Engineer: A tyrosine flanked by phenylalanines and lysines marks this site on a bacterial cold shock protein of the CspA family. The binder is an antibody Fv, numbered sequentially along each chain.

The target is: MQTGVVKFFNESKGYGFIVEDDSNRDIFVHITGLNGATIREKDRVQFEVVEGKKGLNAVKVKKLDADY

The starting design is: VH: EVQLVESGGGLVQPGGSLRLSCAASGFTFSNFDMNWVRQAPGKGLEWVGEIKSKHLKYTTHYAESVKGRFTISRDDSKNSLYLQMNSLKTEDTAVYYCARLYVPEYINLSDKELATPWGQGTTVTVSS VL: DIVMTQTPLSLSVTPGQPASISCKSSQSLDQEYIGAWLNWVLQKPGQSPQRLIYEASNRDSGVPDRFSGSGSGTDFTLKISRVEAEDVGVYYCMQDKDGYTFGQGTKLEIK

Co-folded model of the target and the binder:
Amino acid sequence: MQTGVVKFFNESKGYGFIVEDDSNRDIFVHITGLNGATIREKDRVQFEVVEGKKGLNAVKVKKLDADY
Amino acid sequence: EVQLVESGGGLVQPGGSLRLSCAASGFTFSNFDMNWVRQAPGKGLEWVGEIKSKHLKYTTHYAESVKGRFTISRDDSKNSLYLQMNSLKTEDTAVYYCARLYVPEYINLSDKELATPWGQGTTVTVSS
Amino acid sequence: DIVMTQTPLSLSVTPGQPASISCKSSQSLDQEYIGAWLNWVLQKPGQSPQRLIYEASNRDSGVPDRFSGSGSGTDFTLKISRVEAEDVGVYYCMQDKDGYTFGQGTKLEIK
Repeated sequence: MQTGVVKFFNESKGYGFIVEDDSNRDIFVHITGLNGATIREKDRVQFEVVEGKKGLNAVKVKKLDADY
Repeated sequence: EVQLVESGGGLVQPGGSLRLSCAASGFTFSNFDMNWVRQAPGKGLEWVGEIKSKHLKYTTHYAESVKGRFTISRDDSKNSLYLQMNSLKTEDTAVYYCARLYVPEYINLSDKELATPWGQGTTVTVSS
Repeated sequence: DIVMTQTPLSLSVTPGQPASISCKSSQSLDQEYIGAWLNWVLQKPGQSPQRLIYEASNRDSGVPDRFSGSGSGTDFTLKISRVEAEDVGVYYCMQDKDGYTFGQGTKLEIK
């Protein structure tokens, strides 16, 4: 279970990138990996990383409130 | 196996209406944006419009040539995509394909779900 | 609307020789972090279309490595290093940045 900050999310195309804490990796996220959550730039999130066909992507994304 | 099968084509008069259907199988239909693409006889491919997945709230977008006349809808419980065509013109004569044109390649999907399948098409003829 | 312009519209190639198809868009198709909003689609005679290349240069599964895509911005190219008889058909570039728009198509024939 990793944490990070949403760098952007394109709502029209349903994808974005999360900057993973500690590693600073850019992790791809698709709307199907949000489990109904709504995310936007600067949101803090927790997530799992899985390997997809073209690279790492975030799944089971959950938005964290400011007091996390 | 992933399949898309169109139906409902036929001959219709100018000004008439026709409803096309596309039956999908072999994948979780609700996860994907779906598209209609047409091809007039002897001509190239022309995008007609899209309907977004459930995750993207089923929003629709249309080519300028069909806005206001065509309506795309879907029924995820029946794995079906629809095209309602009104105020048909002779220029609408074409083979109509349903297709999945985009899949984000980063996500962890099976090879079948990563495909971009097209149906075999259904023919619409608009003629007096 | 984003306009896609292909050249040439027709191409006749001796088997084993290379082929090259150009596609130009009216707007930049570049995007951050992943390849451009540019795809190549082939329609073989009597068949439904199928995608060959996505994100300008990535081959779909099962597409032979003699097919390669390149380009950025507004200028893109599909190359076939050695044309085979099975490669005949009409090749379309397609943008997926804002809706979808196809080029006019390039018919590839064997001479």

Analyst: Every structure and binding outcome here is computed, not measured.

Engineer: Is heavy-chain Leu56→His, in CDR-H2, worth pursuing for binding?

Analyst: Not for binding; the prediction is unchanged. Leucine rests against target Gly14 and Ile31. Histidine keeps Ile31 and hydrogen-bonds to the backbone of target Glu11, apparently an even trade. The start remains the working design.

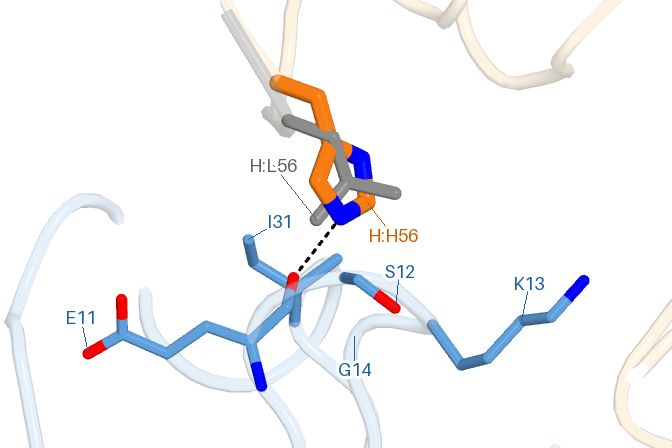
Heavy-chain Leu56→His, with the old side chain gray, the new one orange, and target residues including Glu11, Gly14 and Ile31 blue. Only one of the repeated predictions is pictured each time, with dashes for its possible hydrogen bonds; the discussion ignores those that don't recur across predictions.

Engineer: Is light-chain Trp37→Tyr, in CDR-L1, an upgrade or a downgrade?

Analyst: Neither; a predicted sideways move. Tryptophan lies against target Lys13 and Tyr15. Tyrosine instead hydrogen-bonds to Tyr15, which may offset the lost packing. Tryptophan stays.

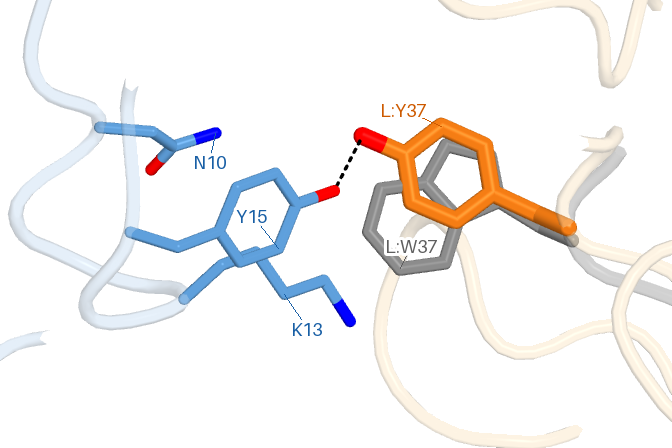
Light-chain Trp37→Tyr with target Asn10, Lys13 and Tyr15.

Engineer: Which direction does binding move with light-chain Ser61→Val, in CDR-L2?

Analyst: Nowhere; the prediction stays flat. Serine only grazes target Lys53 and valine makes no lasting contact, so the position seems peripheral.

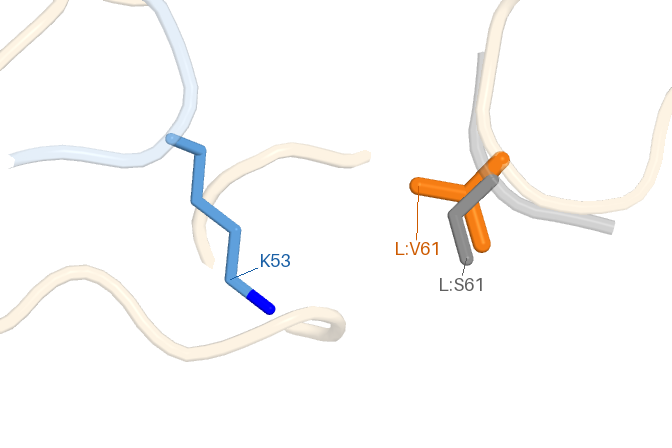
Light-chain Ser61→Val with target Lys53.

Engineer: How does heavy-chain Ile107→Phe, in CDR-H3, stack up against the working design?

Analyst: Roughly level in predicted binding. Isoleucine leans on target His30. Phenylalanine settles against target Asn57 and Val59, with a backbone hydrogen bond to Asn57. The contact relocates without evident benefit.

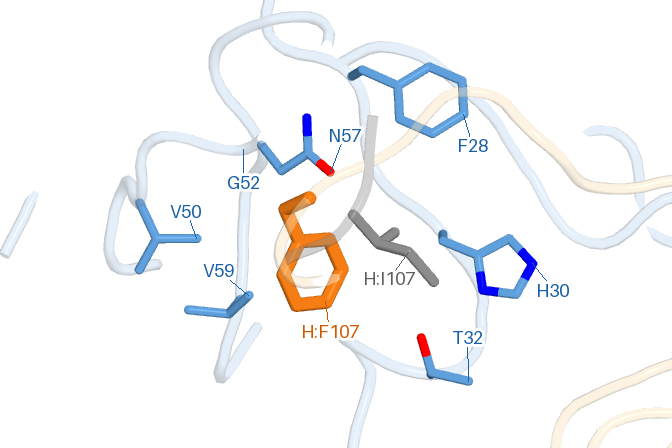
Heavy-chain Ile107→Phe with target His30, Asn57 and Val59.

Engineer: After light-chain Lys97→Asn, in CDR-L3, how well does the antibody bind?

Analyst: About as well as before, by prediction. A backbone hydrogen bond to target Lys13 fades to a glancing contact, suggesting that bond contributes little.

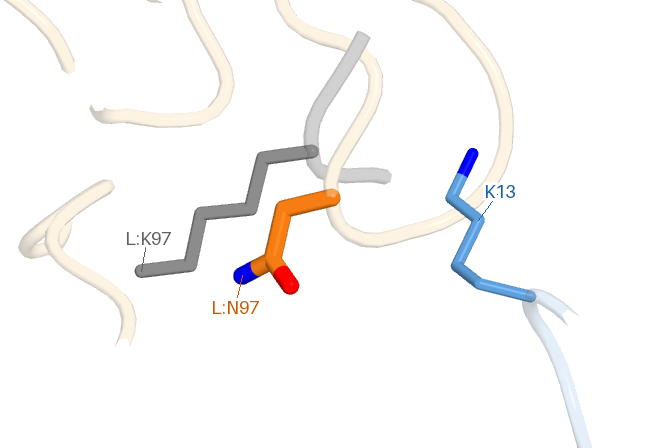
Light-chain Lys97→Asn with target Lys13.

Engineer: Is heavy-chain Tyr102→Trp, in CDR-H3, worth pursuing?

Analyst: Yes, it is predicted to bind better. Tyrosine hardly reaches target Lys13, whereas tryptophan presses against both Lys13 and Tyr15. Its larger ring probably fills a gap, and both a lysine's hydrocarbon stem and an aromatic ring make good partners for it. The mutation joins the working design.

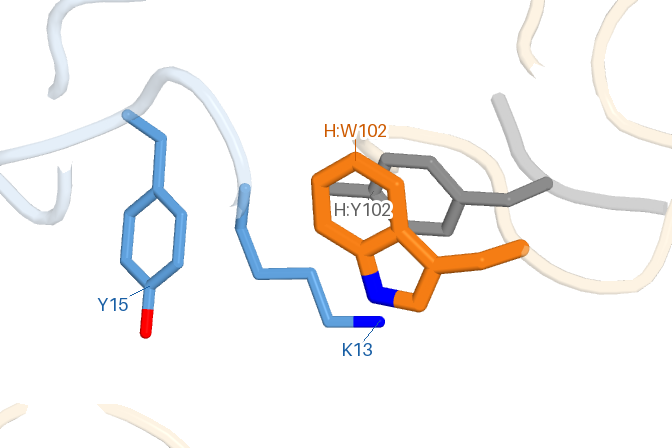
Heavy-chain Tyr102→Trp with target Lys13 and Tyr15.

Engineer: Is heavy-chain Leu56→Asp an upgrade or a downgrade?

Analyst: A predicted downgrade. Leucine's packing against target Ile31 gives way to faint contact with Glu11, Ser12 and Ile31. Histidine keeps that packing and is tolerated, so aspartate is probably too short, or too costly to strip of water beside a nonpolar partner.

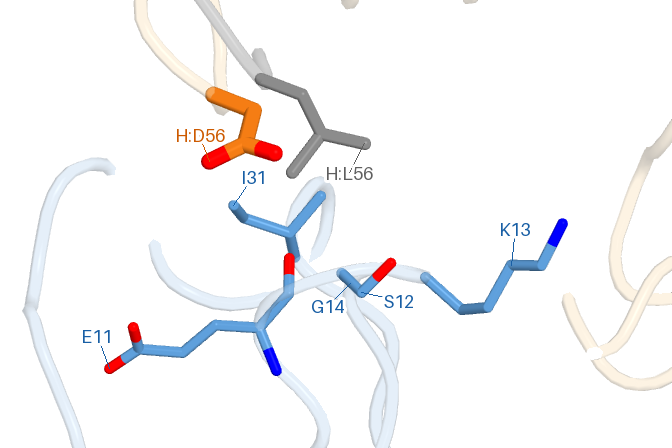
Heavy-chain Leu56→Asp with target Glu11, Ser12 and Ile31.

Engineer: Which way does binding move with heavy-chain Trp102→Gln?

Analyst: Downward, in the prediction. Glutamine loses the packing against target Lys13 and Tyr15 and finds no stable replacement. Light-chain Tyr54 now meets target Lys54, and light-chain Lys97 gains a backbone hydrogen bond to Lys13, but these apparently cannot replace the broad ring. Tryptophan stays.

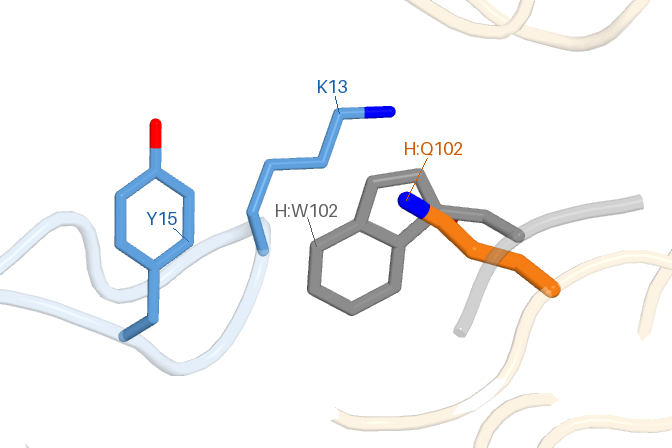
Heavy-chain Trp102→Gln with target Lys13 and Tyr15.

Engineer: How does heavy-chain Ile107→Arg compare with the working design?

Analyst: Behind it on predicted binding. Isoleucine here covers target Phe28 and His30. Arginine exchanges that for a hydrogen bond to target Thr32 and a backbone one to Asn57. Phenylalanine also leaves His30 but finds other packing, so polar bonds alone seem a poor substitute.

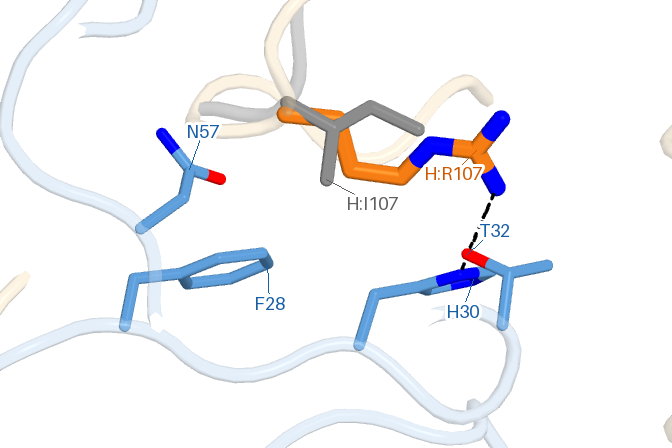
Heavy-chain Ile107→Arg with target Phe28, His30, Thr32 and Asn57.

Engineer: After light-chain Tyr100→Phe, in CDR-L3, how well does it bind?

Analyst: Probably about as well as before, as modelled. Removing the hydroxyl removes a hydrogen bond to target Lys13 and leaves no persistent contact. Water may satisfy that lysine equally well.

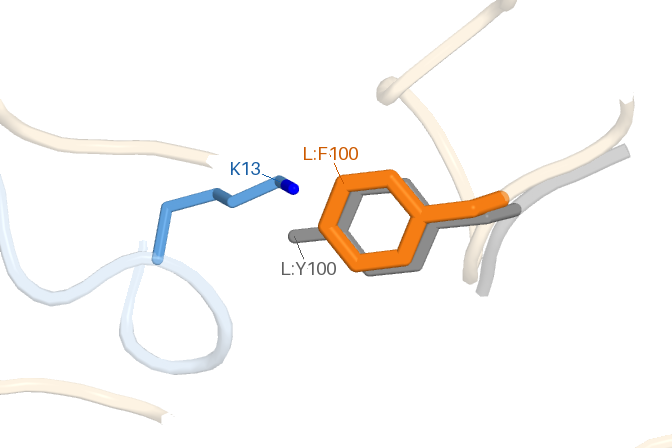
Light-chain Tyr100→Phe with target Lys13.

Engineer: Is light-chain Ile34→Phe, in CDR-L1, worth pursuing?

Analyst: Not for binding, which is computed to be unchanged. Isoleucine already sits against target Tyr15 and Phe17, and phenylalanine adds Phe28. Heavy-chain Glu105 also gains a salt bridge with target Lys54, and light-chain Tyr33 a hydrogen bond to target Asp26. The contacts don't explain the flat result. Isoleucine stays.

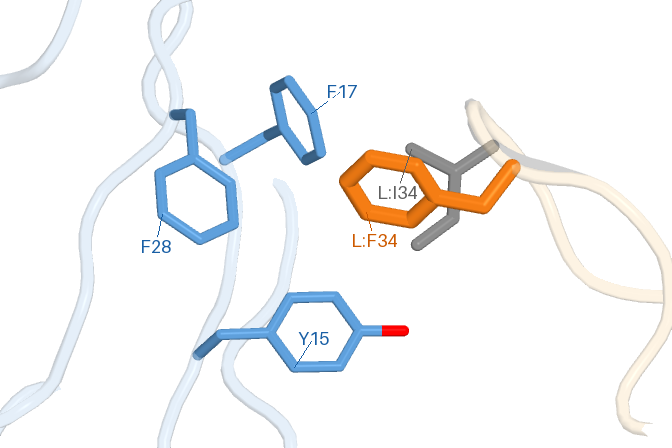
Light-chain Ile34→Phe with target Tyr15, Phe17 and Phe28.

Engineer: Is heavy-chain Tyr106→Trp, in CDR-H3, an upgrade or a downgrade?

Analyst: A predicted upgrade. Both rings contact target Phe28 and Lys54, and the backbone hydrogen bond to Asn57 persists. Tryptophan adds target Phe17 and Gly55 while giving up a backbone bond with Lys53.

Nearby, heavy-chain Asn108 engages target Gly52 and Asn57, light-chain Tyr54 hydrogen-bonds to target Lys54, and heavy-chain Leu114 leaves target Lys53. Wider coverage of the aromatic face plausibly drives the gain, though these shifts may contribute. The mutation is carried forward.

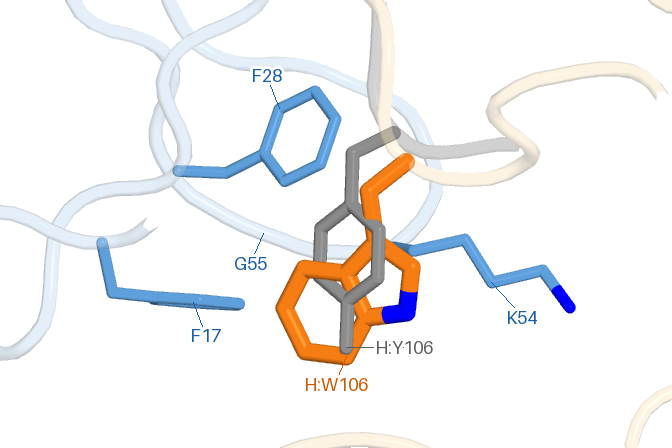
Heavy-chain Tyr106→Trp with target Phe17, Phe28, Lys54 and Gly55.

Engineer: Which direction does binding move with light-chain Trp37→Phe?

Analyst: Downward, as modelled. Phenylalanine keeps target Lys13 but loses Tyr15. Heavy-chain Asn108 also loses its new contacts, while heavy-chain Leu114 returns to target Lys53. Tyrosine, tolerated in an earlier round, still reaches Tyr15 through a hydrogen bond, so holding that residue seems to matter.

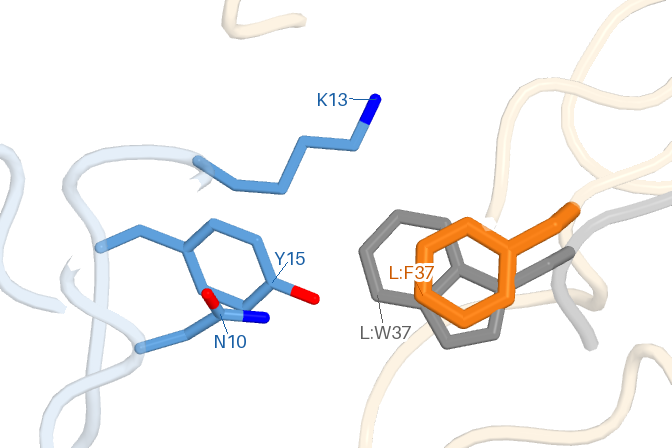
Light-chain Trp37→Phe with target Asn10, Lys13 and Tyr15.

Engineer: How does heavy-chain Glu105→Asp, in CDR-H3, stack up?

Analyst: Behind the working design, by prediction. Glutamate only brushes target Lys54, while aspartate packs against it and forms a salt bridge. Heavy-chain Trp106 and Leu114 also pick up target Lys53. However, hydrogen bonds are lost between light-chain Tyr54 and target Lys54, and between heavy-chain Asn108 and target Asn57. The shorter acid may gain its bridge by pulling the loop into a poorer arrangement.

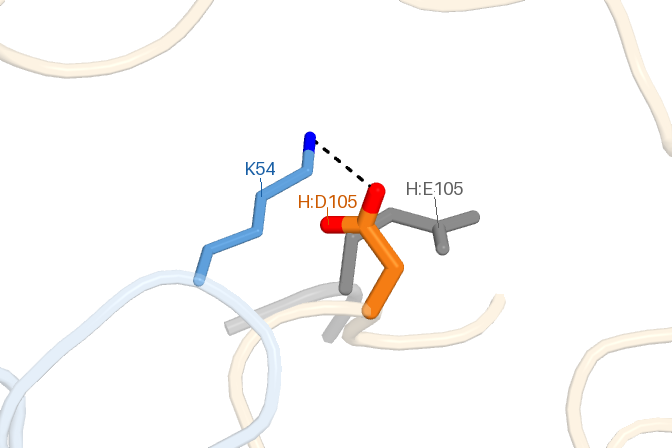
Heavy-chain Glu105→Asp with target Lys54.

Engineer: After heavy-chain Ile107→Trp, how well does it bind?

Analyst: Probably better than before, according to the prediction. Tryptophan keeps isoleucine's contacts with target Phe28 and His30 and extends to Thr32, while heavy-chain Pro104 shifts from His30 to Phe28. Unlike phenylalanine or arginine, it enlarges the existing patch without abandoning it, which likely explains the difference. It enters the working design.

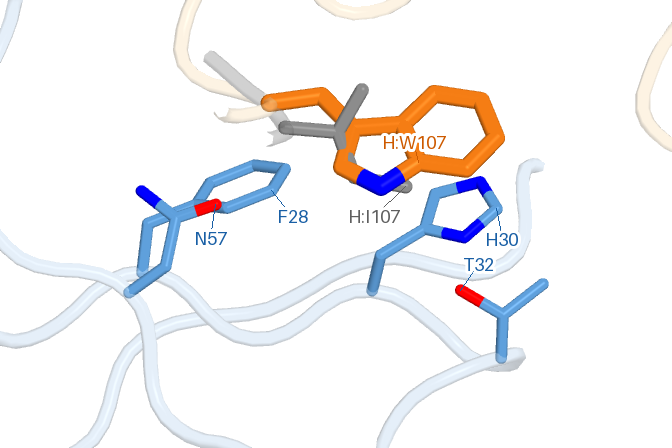
Heavy-chain Ile107→Trp with target Phe28, His30, Thr32 and Asn57.

Engineer: Which design comes out best overall?

Analyst: Heavy-chain Tyr102→Trp + Tyr106→Trp + Ile107→Trp, with the light chain unchanged. Its predicted binding is far better than the start's, and its interface is modelled with confidence.

Its sequence is: VH: EVQLVESGGGLVQPGGSLRLSCAASGFTFSNFDMNWVRQAPGKGLEWVGEIKSKHLKYTTHYAESVKGRFTISRDDSKNSLYLQMNSLKTEDTAVYYCARLWVPEWWNLSDKELATPWGQGTTVTVSS VL: DIVMTQTPLSLSVTPGQPASISCKSSQSLDQEYIGAWLNWVLQKPGQSPQRLIYEASNRDSGVPDRFSGSGSGTDFTLKISRVEAEDVGVYYCMQDKDGYTFGQGTKLEIK

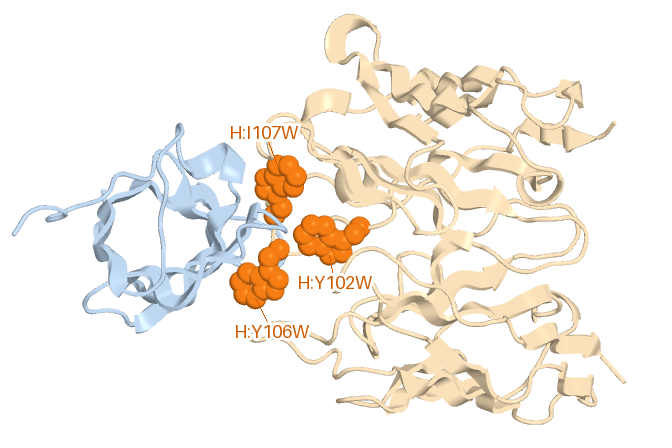
The final complex, with the target pale blue, the binder pale orange, and heavy-chain Trp102, Trp106 and Trp107 as orange spheres.

Engineer: So what does this target want from a binder?

Analyst: The predictions favor broad CDR-H3 rings over its aromatic strands: heavy-chain Trp102 on target Lys13 and Tyr15, heavy-chain Trp106 on target Phe17 and Phe28, and heavy-chain Trp107 on target Phe28, His30 and Thr32.

Around them, they favor a light-chain residue 37 that reaches target Tyr15, as tryptophan or tyrosine does, and a nonpolar light-chain residue 34 against target Tyr15 and Phe17. At heavy-chain position 56, either leucine or histidine can cover target Ile31.

They disfavor trading this packing for charged or polar side chains, as with heavy-chain Asp56, Gln102 or Arg107. Light-chain Phe37 and heavy-chain Asp105 also fare worse. The light-chain hydrogen bonds from positions 97 and 100 to target Lys13 each seem dispensable, and a new salt bridge is best judged alongside what it displaces.